# Reading a minibinder interface on a cupin domain

The target is an (S)-ureidoglycine aminohydrolase cupin domain-containing protein from Mycobacteriales, or possibly one domain of it.

Target sequence: MTHIPAPAEMEPTPIVGATILSGEPKAAGSILYSTPDGRGTVGLFSCTPGKFRFTLEAEEFTHLLAGHIVIETDAGETIDATAGDTYILPAGQSMLIDIRETITDVYLSWSDA

Starting minibinder, 86 residues: DDEDEEQAIFFELIVAAFYALEALNKQYKDSKEKPDDGDDVEDIKRRLKILLAKIEVVFDFAKENGLEVDEKFVDFFRSVQEEVQQ

Predicted starting complex, target first:
Amino acid sequence: MTHIPAPAEMEPTPIVGATILSGEPKAAGSILYSTPDGRGTVGLFSCTPGKFRFTLEAEEFTHLLAGHIVIETDAGETIDATAGDTYILPAGQSMLIDIRETITDVYLSWSDA
Amino acid sequence: DDEDEEQAIFFELIVAAFYALEALNKQYKDSKEKPDDGDDVEDIKRRLKILLAKIEVVFDFAKENGLEVDEKFVDFFRSVQEEVQQ
Repeated sequence: MTHIPAPAEMEPTPIVGATILSGEPKAAGSILYSTPDGRGTVGLFSCTPGKFRFTLEAEEFTHLLAGHIVIETDAGETIDATAGDTYILPAGQSMLIDIRETITDVYLSWSDA
Repeated sequence: DDEDEEQAIFFELIVAAFYALEALNKQYKDSKEKPDDGDDVEDIKRRLKILLAKIEVVFDFAKENGLEVDEKFVDFFRSVQEEVQQ
């Protein structure tokens, strides 16, 4: 059985590829499972309040466990999510991320090599 | 207590994945009833295939950690998988 760390046990990680717009968001993460070929990932992610612009390299299925996040996509869609909400974030599209309260989410990433 | 939290996180993930699959599958079926929108059908099918692949990752994760997946969800997953591969 693999231990799933609590949010406080996650390792700090830089928000790679992000442009910070306000605040000092600090991210942390943990990879819970990766497929042998590296194409699929189940992970945990946490981030403190702040606003940044970010683009995903792969489509991400995200289920929010805690916090409050508002996301505006380049397509003009707005996602306003709290604990229990689920959303899918597109790949290759710039998004405005506004973390209102420290979030924790579990995510699924898949890369169609 | 830690073990209960781990199972709860997995359980929430599975439930969320099931609802997402149900919603996207409904979109796929609806798009097939309107053949004049062929571009939408192929895009929805592509997105459905990607979601199915993500759910297989969740199944593999569950297997490696001894976590159970509701048999009805597995049955639904396989029915969608078979339809998309036709």

The site lies mostly on the target's strands, where Leu32, Tyr33, Val42, Phe61, Leu65, Val106, Leu108 and Trp110 offer hydrophobic surface alongside the polar Glu59, His63 and Thr86. Loop residues, including Thr2 to Ile4, extend it. The binder covers this with helix 1 (contacts from Glu6 to Ala20) and helix 2 (Leu51 to Asn65). Watch the chains, because each has a Phe61.

All structures and binding effects here are computed, and only experiments could confirm them. Each variant is built from and compared with the working design, meaning the best one so far.

## 1. E12F and A53T

Built from the starting design, the E12F/A53T variant is predicted to be a far weaker binder. Binder Glu12 originally hydrogen-bonds to target His63 and lies against Leu65, while binder Ala53 meets target Trp110. The variant cannot be placed reliably. Phenylalanine cannot keep that hydrogen bond, but either substitution could be responsible.

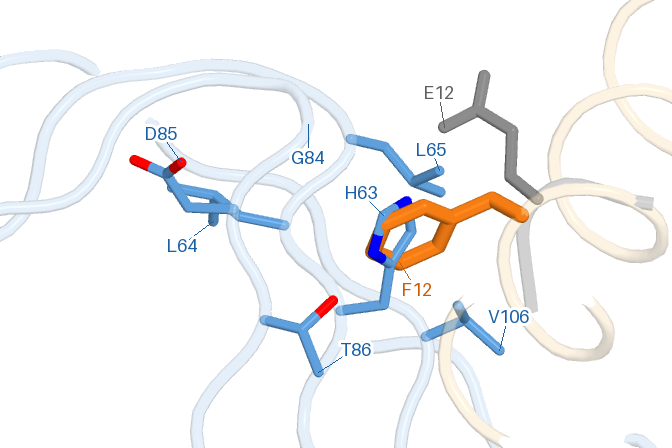
E12F laid onto the earlier pose near target His63 and Leu65, with the old side chain gray, the new one orange and target residues blue. These views use one predicted model apiece and draw its polar contacts as dashes; the text goes by what most predictions agree on, which may be fewer bonds.

## 2. E6R, E12W and F61Y

The short version for E6R, E12W and F61Y: much worse predicted binding. No dependable pose emerges. Besides the Glu12 hydrogen bond, the changes put at risk binder Glu6's hydrogen bonds to target His3 and the Ile4 backbone, and binder Phe61's fit against target Leu32, Tyr33 and Val42. Their effects cannot be separated.

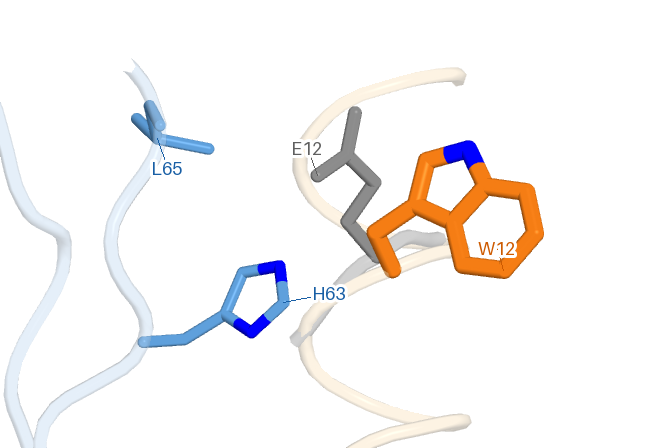
E12W laid onto the earlier pose, beside target His63 and Leu65.

## 3. L51Y

The computed binding call for L51Y is a large loss. Binder Leu51 rests against target Phe61, and this substitution alone leaves the docking uncertain. Tyrosine's rigid ring and hydroxyl may be too bulky or too polar for that spot.

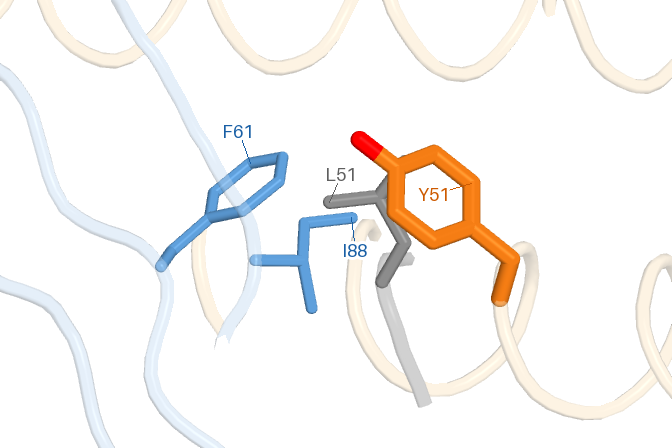
L51Y with target Phe61 and Ile88.

## 4. E12L, L51E and E64V

Should the binder carry E12L, L51E and E64V, its affinity is expected to fall sharply. The variant gives up the hydrogen bond to target His63, puts a charge where leucine met target Phe61, and shortens a side chain lying on target Tyr33. With no trustworthy pose, each remains a suspect.

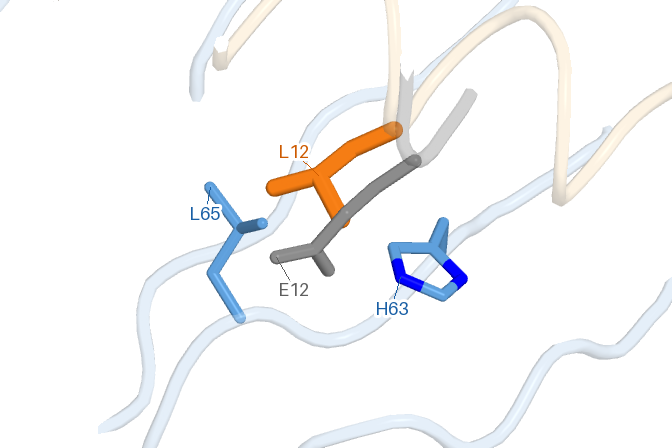
E12L with target His63 and Leu65.

## 5. E12N

Think of E12N as a major downgrade to predicted binding. Position 12 now changes alone, and the binder again has no clear placement. Asparagine can hydrogen-bond but is shorter and uncharged, so glutamate's reach or charge probably matters beside target His63.

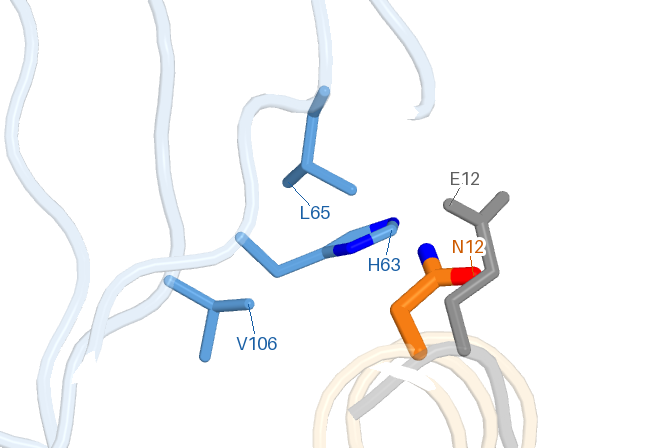
E12N with target His63, Leu65 and Val106.

## 6. E6D and F61K

Predicted affinity for the E6D/F61K variant goes down steeply. There is no reliable complex to inspect. Lysine would bring a charge to the hydrophobic patch of target Leu32, Tyr33 and Val42, and aspartate may fall short of target His3 and Ile4.

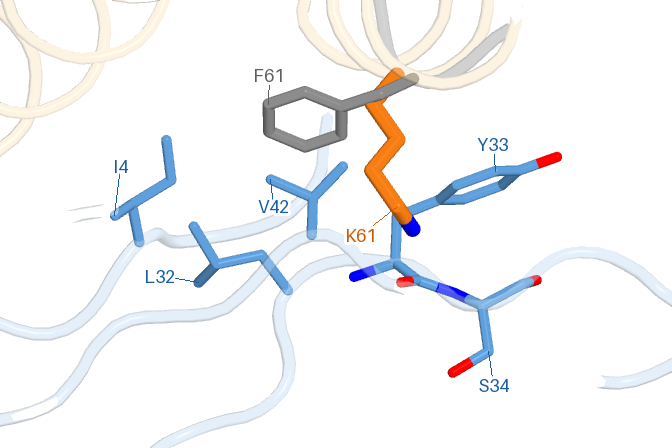
F61K laid onto the earlier pose, near target Leu32, Tyr33 and Val42.

## 7. K54M

The K54M variant, still built from the starting design, is predicted to be the stronger binder. Binder Lys54 forms a salt bridge with target Glu59, hydrogen-bonds to its backbone, and touches Leu108 and Trp110. Methionine trades the polar bonds for packing against target Glu59, Glu60, Phe61 and Trp110, and binder Ile50 gains contact with target Glu59.

A flexible, nonpolar chain plausibly suits these aromatic surroundings, since a salt bridge does not always repay the cost of pulling a charge out of water. K54M is carried forward.

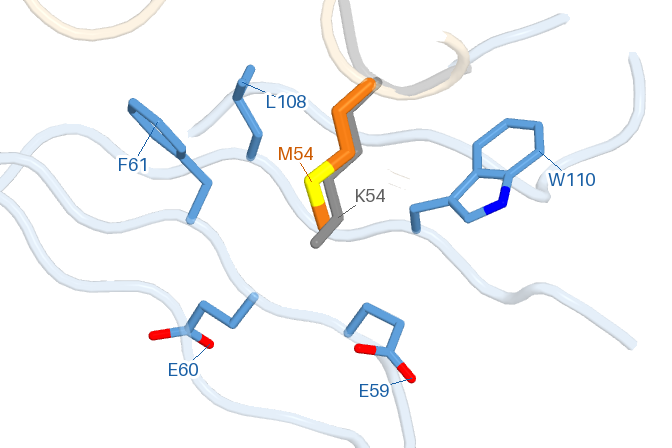
K54M among target Glu59, Glu60, Phe61, Leu108 and Trp110.

## 8. A16N, A17V and E64R

In short, A16N, A17V and E64R give much worse modelled binding. Binder Ala16 nestles against target Phe61, His63 and Thr86, whereas Asn16 keeps only His63. Binder Val17 presses on target Phe61, which alanine only grazed, and binder Leu51 loses that ring. Arginine at 64 retains the contact with target Tyr33. Crowding around target Phe61 is a reasonable guess at the cause.

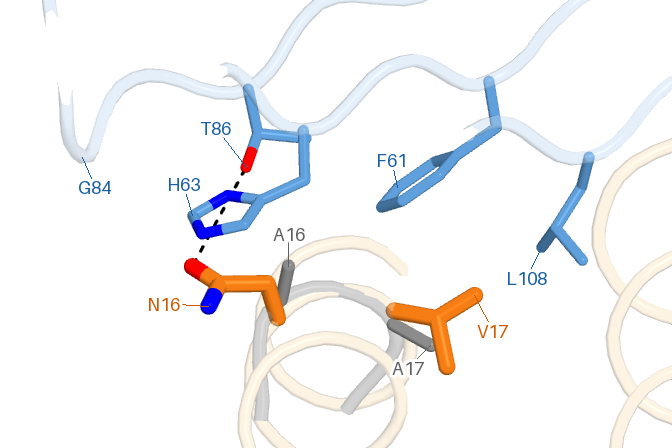
A16N and A17V with target Phe61, His63 and Thr86.

## 9. E6M, A20I and V57F

For E6M, A20I and V57F, the prediction is a heavy loss of binding. The binder docks differently. Its residue 20 moves from target Phe61 to Tyr33, Gly40, Val42 and Leu108, while its residue 57 leaves target Tyr33, Thr35, Gly40 and Trp110 for Phe61, His63 and Val106. Binder Met6 loses target Ile4 and finds no stable partner. The larger side chains at 20 and 57 may not fit the original arrangement.

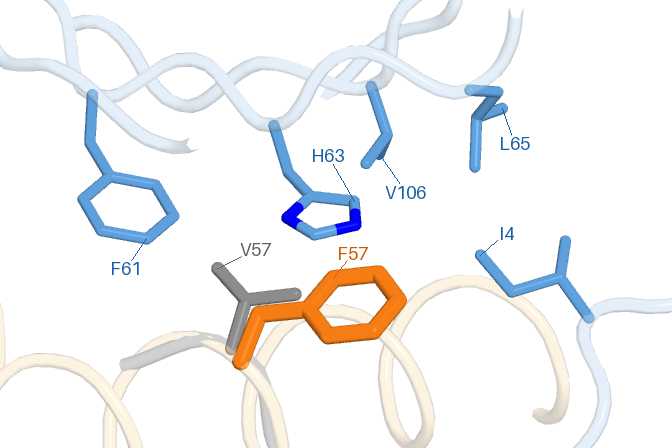
V57F with the old binder laid onto the new pose, near target Phe61, His63 and Val106.

## 10. I50L and M54Q

Give the binder I50L and M54Q, and its affinity is expected to fall. Binder Leu50 keeps target Glu59 and adds Trp110, but binder Gln54 touches only target Leu108, abandoning methionine's contacts. Binder Asp2 also comes close to the like-charged target Glu9. The polar amide at 54 seems the likeliest cause, though it is not tested alone.

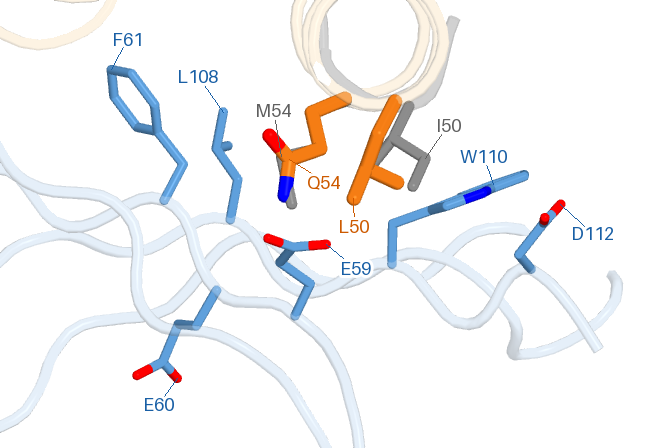
M54Q and I50L with target Glu59, Phe61, Leu108 and Trp110.

## 11. M54I

M54I amounts to a severe downgrade in computed binding. Where methionine spans target Glu59, Glu60, Phe61 and Trp110, isoleucine leaves the binder without a convincing pose. Hydrophobicity alone is apparently not enough, and the position seems to need a long, unbranched chain too.

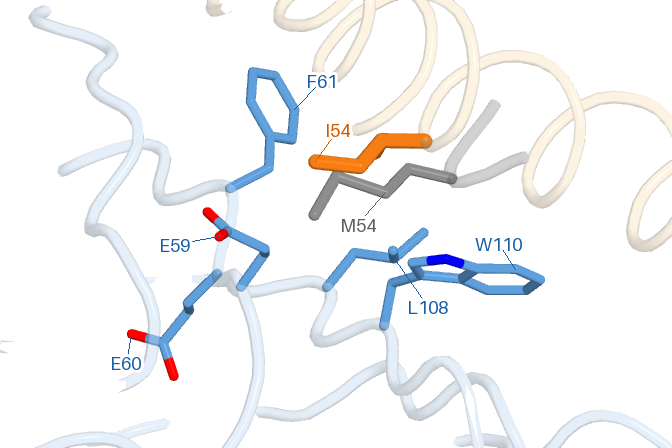
M54I with target Glu59, Glu60, Phe61 and Trp110.

## 12. E12I, A53L and F61I

Predicted affinity for the E12I/A53L/F61I variant goes down. Binder Ile12 replaces the hydrogen bond with packing against target Ile4, His63 and Leu65. Binder Leu53 stays on target Trp110, and binder Ile61 keeps target Tyr33 and Val42 but loses Leu32.

The pose shifts, taking binder Leu13 off target Val106 and Leu108 and onto Val42. New contacts, including a salt bridge from binder Arg47 to target Glu77, apparently do not compensate.

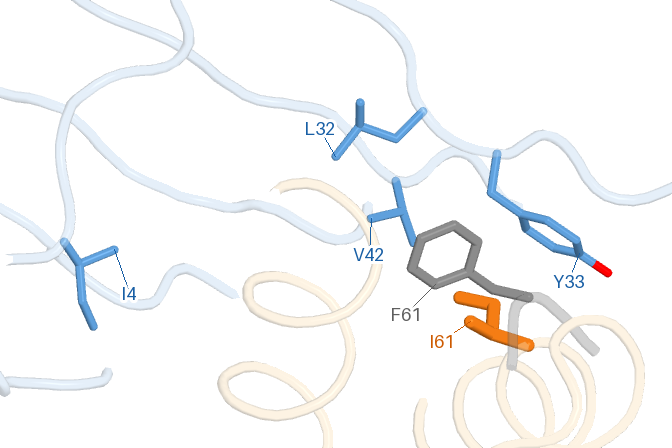
F61I with target Ile4, Leu32, Tyr33 and Val42.

## 13. I9V and A20R

Built on the K54M working design, the I9V/A20R variant is modelled as a far weaker binder. Shortening binder Ile9 keeps target Val106 but loses Leu65. Binder Arg20 retains target Phe61, adds Thr86 and Ile88, and hydrogen-bonds to the Thr86 backbone. These contacts do not readily explain so large a drop, though partly burying arginine could be costly.

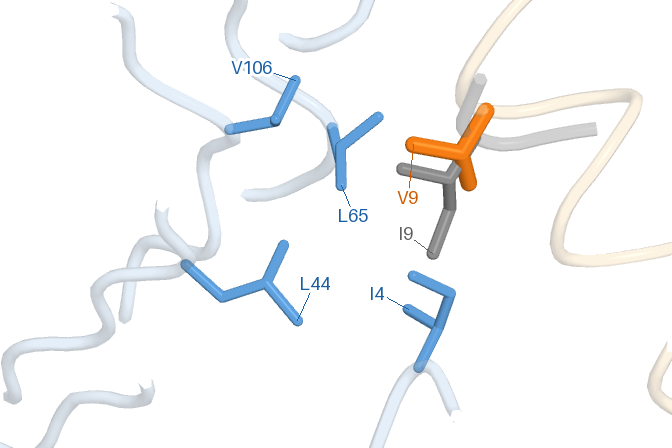
I9V with target Ile4, Leu44, Leu65 and Val106.

## 14. A16S and N65Y

The short version for A16S and N65Y: better predicted binding. Binder Ser16 keeps alanine's contacts with target Phe61, His63 and Thr86, presumably because it is still small. Binder Asn65 only brushes target Thr2 and His3 in the working design, whereas tyrosine hydrogen-bonds to the backbone of target Leu32. That bond could explain the gain, but neither substitution is isolated. Both are carried forward.

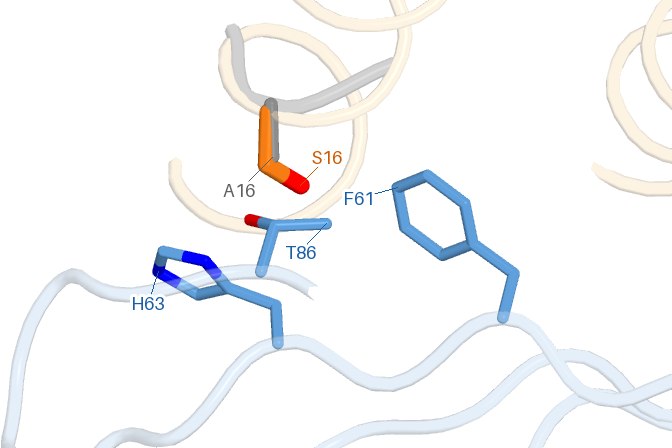
A16S with target Phe61, His63 and Thr86.

## 15. D60P

The computed call for D60P is a large loss of binding. Binder Asp60 lies against target Tyr33, and with proline there the docking becomes unreliable. Proline lacks the backbone NH that a helix uses for hydrogen bonding, so it probably distorts helix 2.

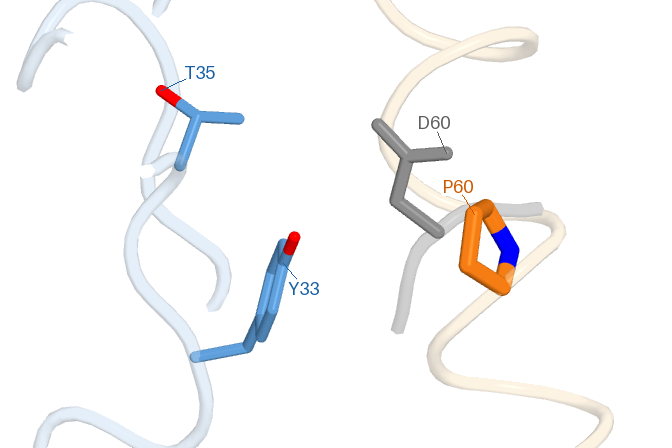
D60P laid onto the earlier pose, beside target Tyr33 and Thr35.

## 16. L13F and F61M

Should the binder carry L13F and F61M, its affinity is expected to hold roughly steady. Binder Phe13 keeps leucine's contacts with target Phe61, Val106 and Leu108 and adds His63 and Tyr107. Binder Met61 holds target Tyr33 and Val42 but lets go of Leu32. A gain and a loss may cancel, or both may be neutral. The working design stays as it is.

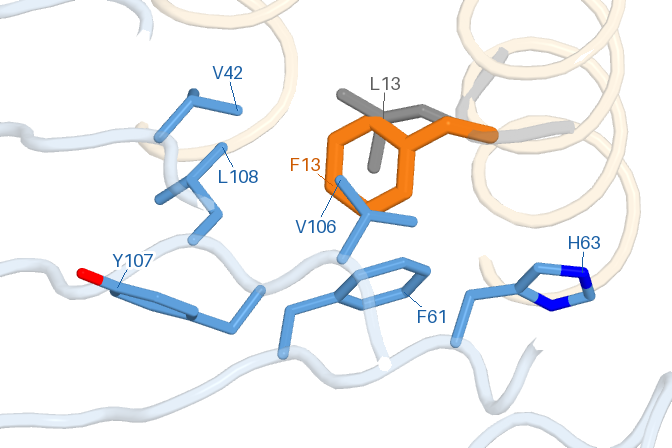
L13F with target Phe61, His63, Val106, Tyr107 and Leu108.

## 17. L13F, I50V and D60E

Think of L13F, I50V and D60E together as an upgrade to predicted binding. Binder Phe13 adds target Val42 to leucine's contacts, and binder Val50 meets target Trp110 as well as Glu59. Binder Glu60 still lies against target Tyr33 and now hydrogen-bonds to it, plausibly thanks to its extra methylene.

Elsewhere, binder Phe10 gains target Leu32 and binder Leu51 gains target Ile88, while binder Ile9 and Val58 lose some packing. No single substitution can take the credit, and all three are kept.

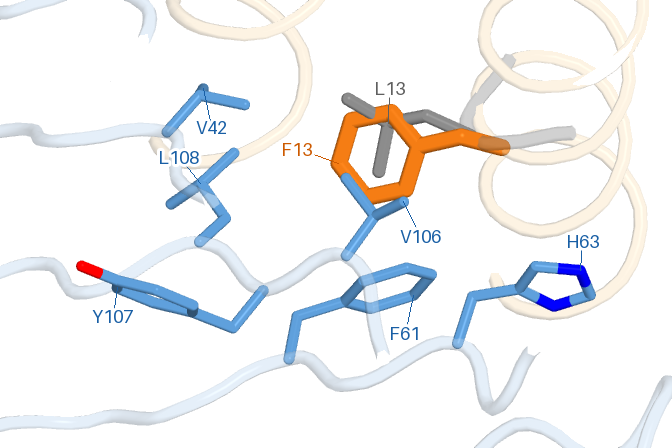
L13F with target Val42, Phe61, Val106 and Leu108.

## The final design and what the target wants

The best design overall is variant 17, which carries L13F, A16S, I50V, K54M, D60E and N65Y. It is predicted to bind far better than the start, and its interface is modelled with confidence.

Final sequence: DDEDEEQAIFFEFIVSAFYALEALNKQYKDSKEKPDDGDDVEDIKRRLKVLLAMIEVVFEFAKEYGLEVDEKFVDFFRSVQEEVQQ

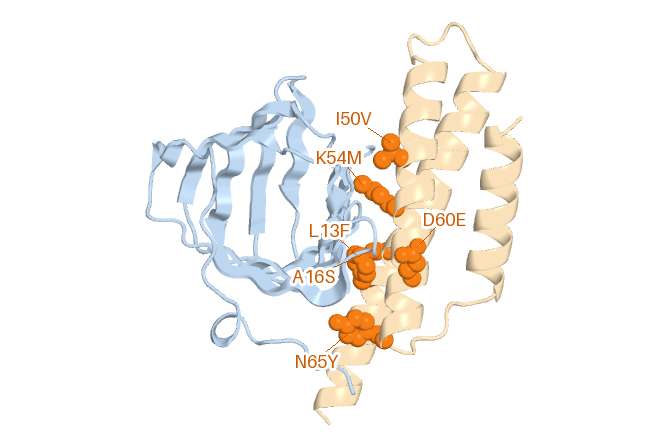
The whole final complex, with the target pale blue, the binder pale orange and side chains that differ from the start as orange spheres.

The predictions favor a hydrophobic center over target Phe61, Leu108 and Trp110. The clearest evidence is for long, flexible methionine at binder position 54 and for leucine over tyrosine at 51. Phenylalanine fits at 13, and the best design keeps compact residues at 16, 20, 53 and 57, although those positions change only in combinations.

Around that center, they favor binder Glu12 hydrogen-bonding to target His63, binder Ile9 on target Leu65, and binder Phe61 spanning target Leu32, Tyr33 and Val42. Binder Glu60 and Tyr65, each introduced alongside other changes, add hydrogen bonds to target Tyr33 and the Leu32 backbone.

The same predictions argue against replacing binder Glu12, putting isoleucine at 54 or placing proline at 60 in helix 2. More tentatively, they disfavor new charges at binder positions 20, 51 and 61, and much added bulk at 16, 20 and 57.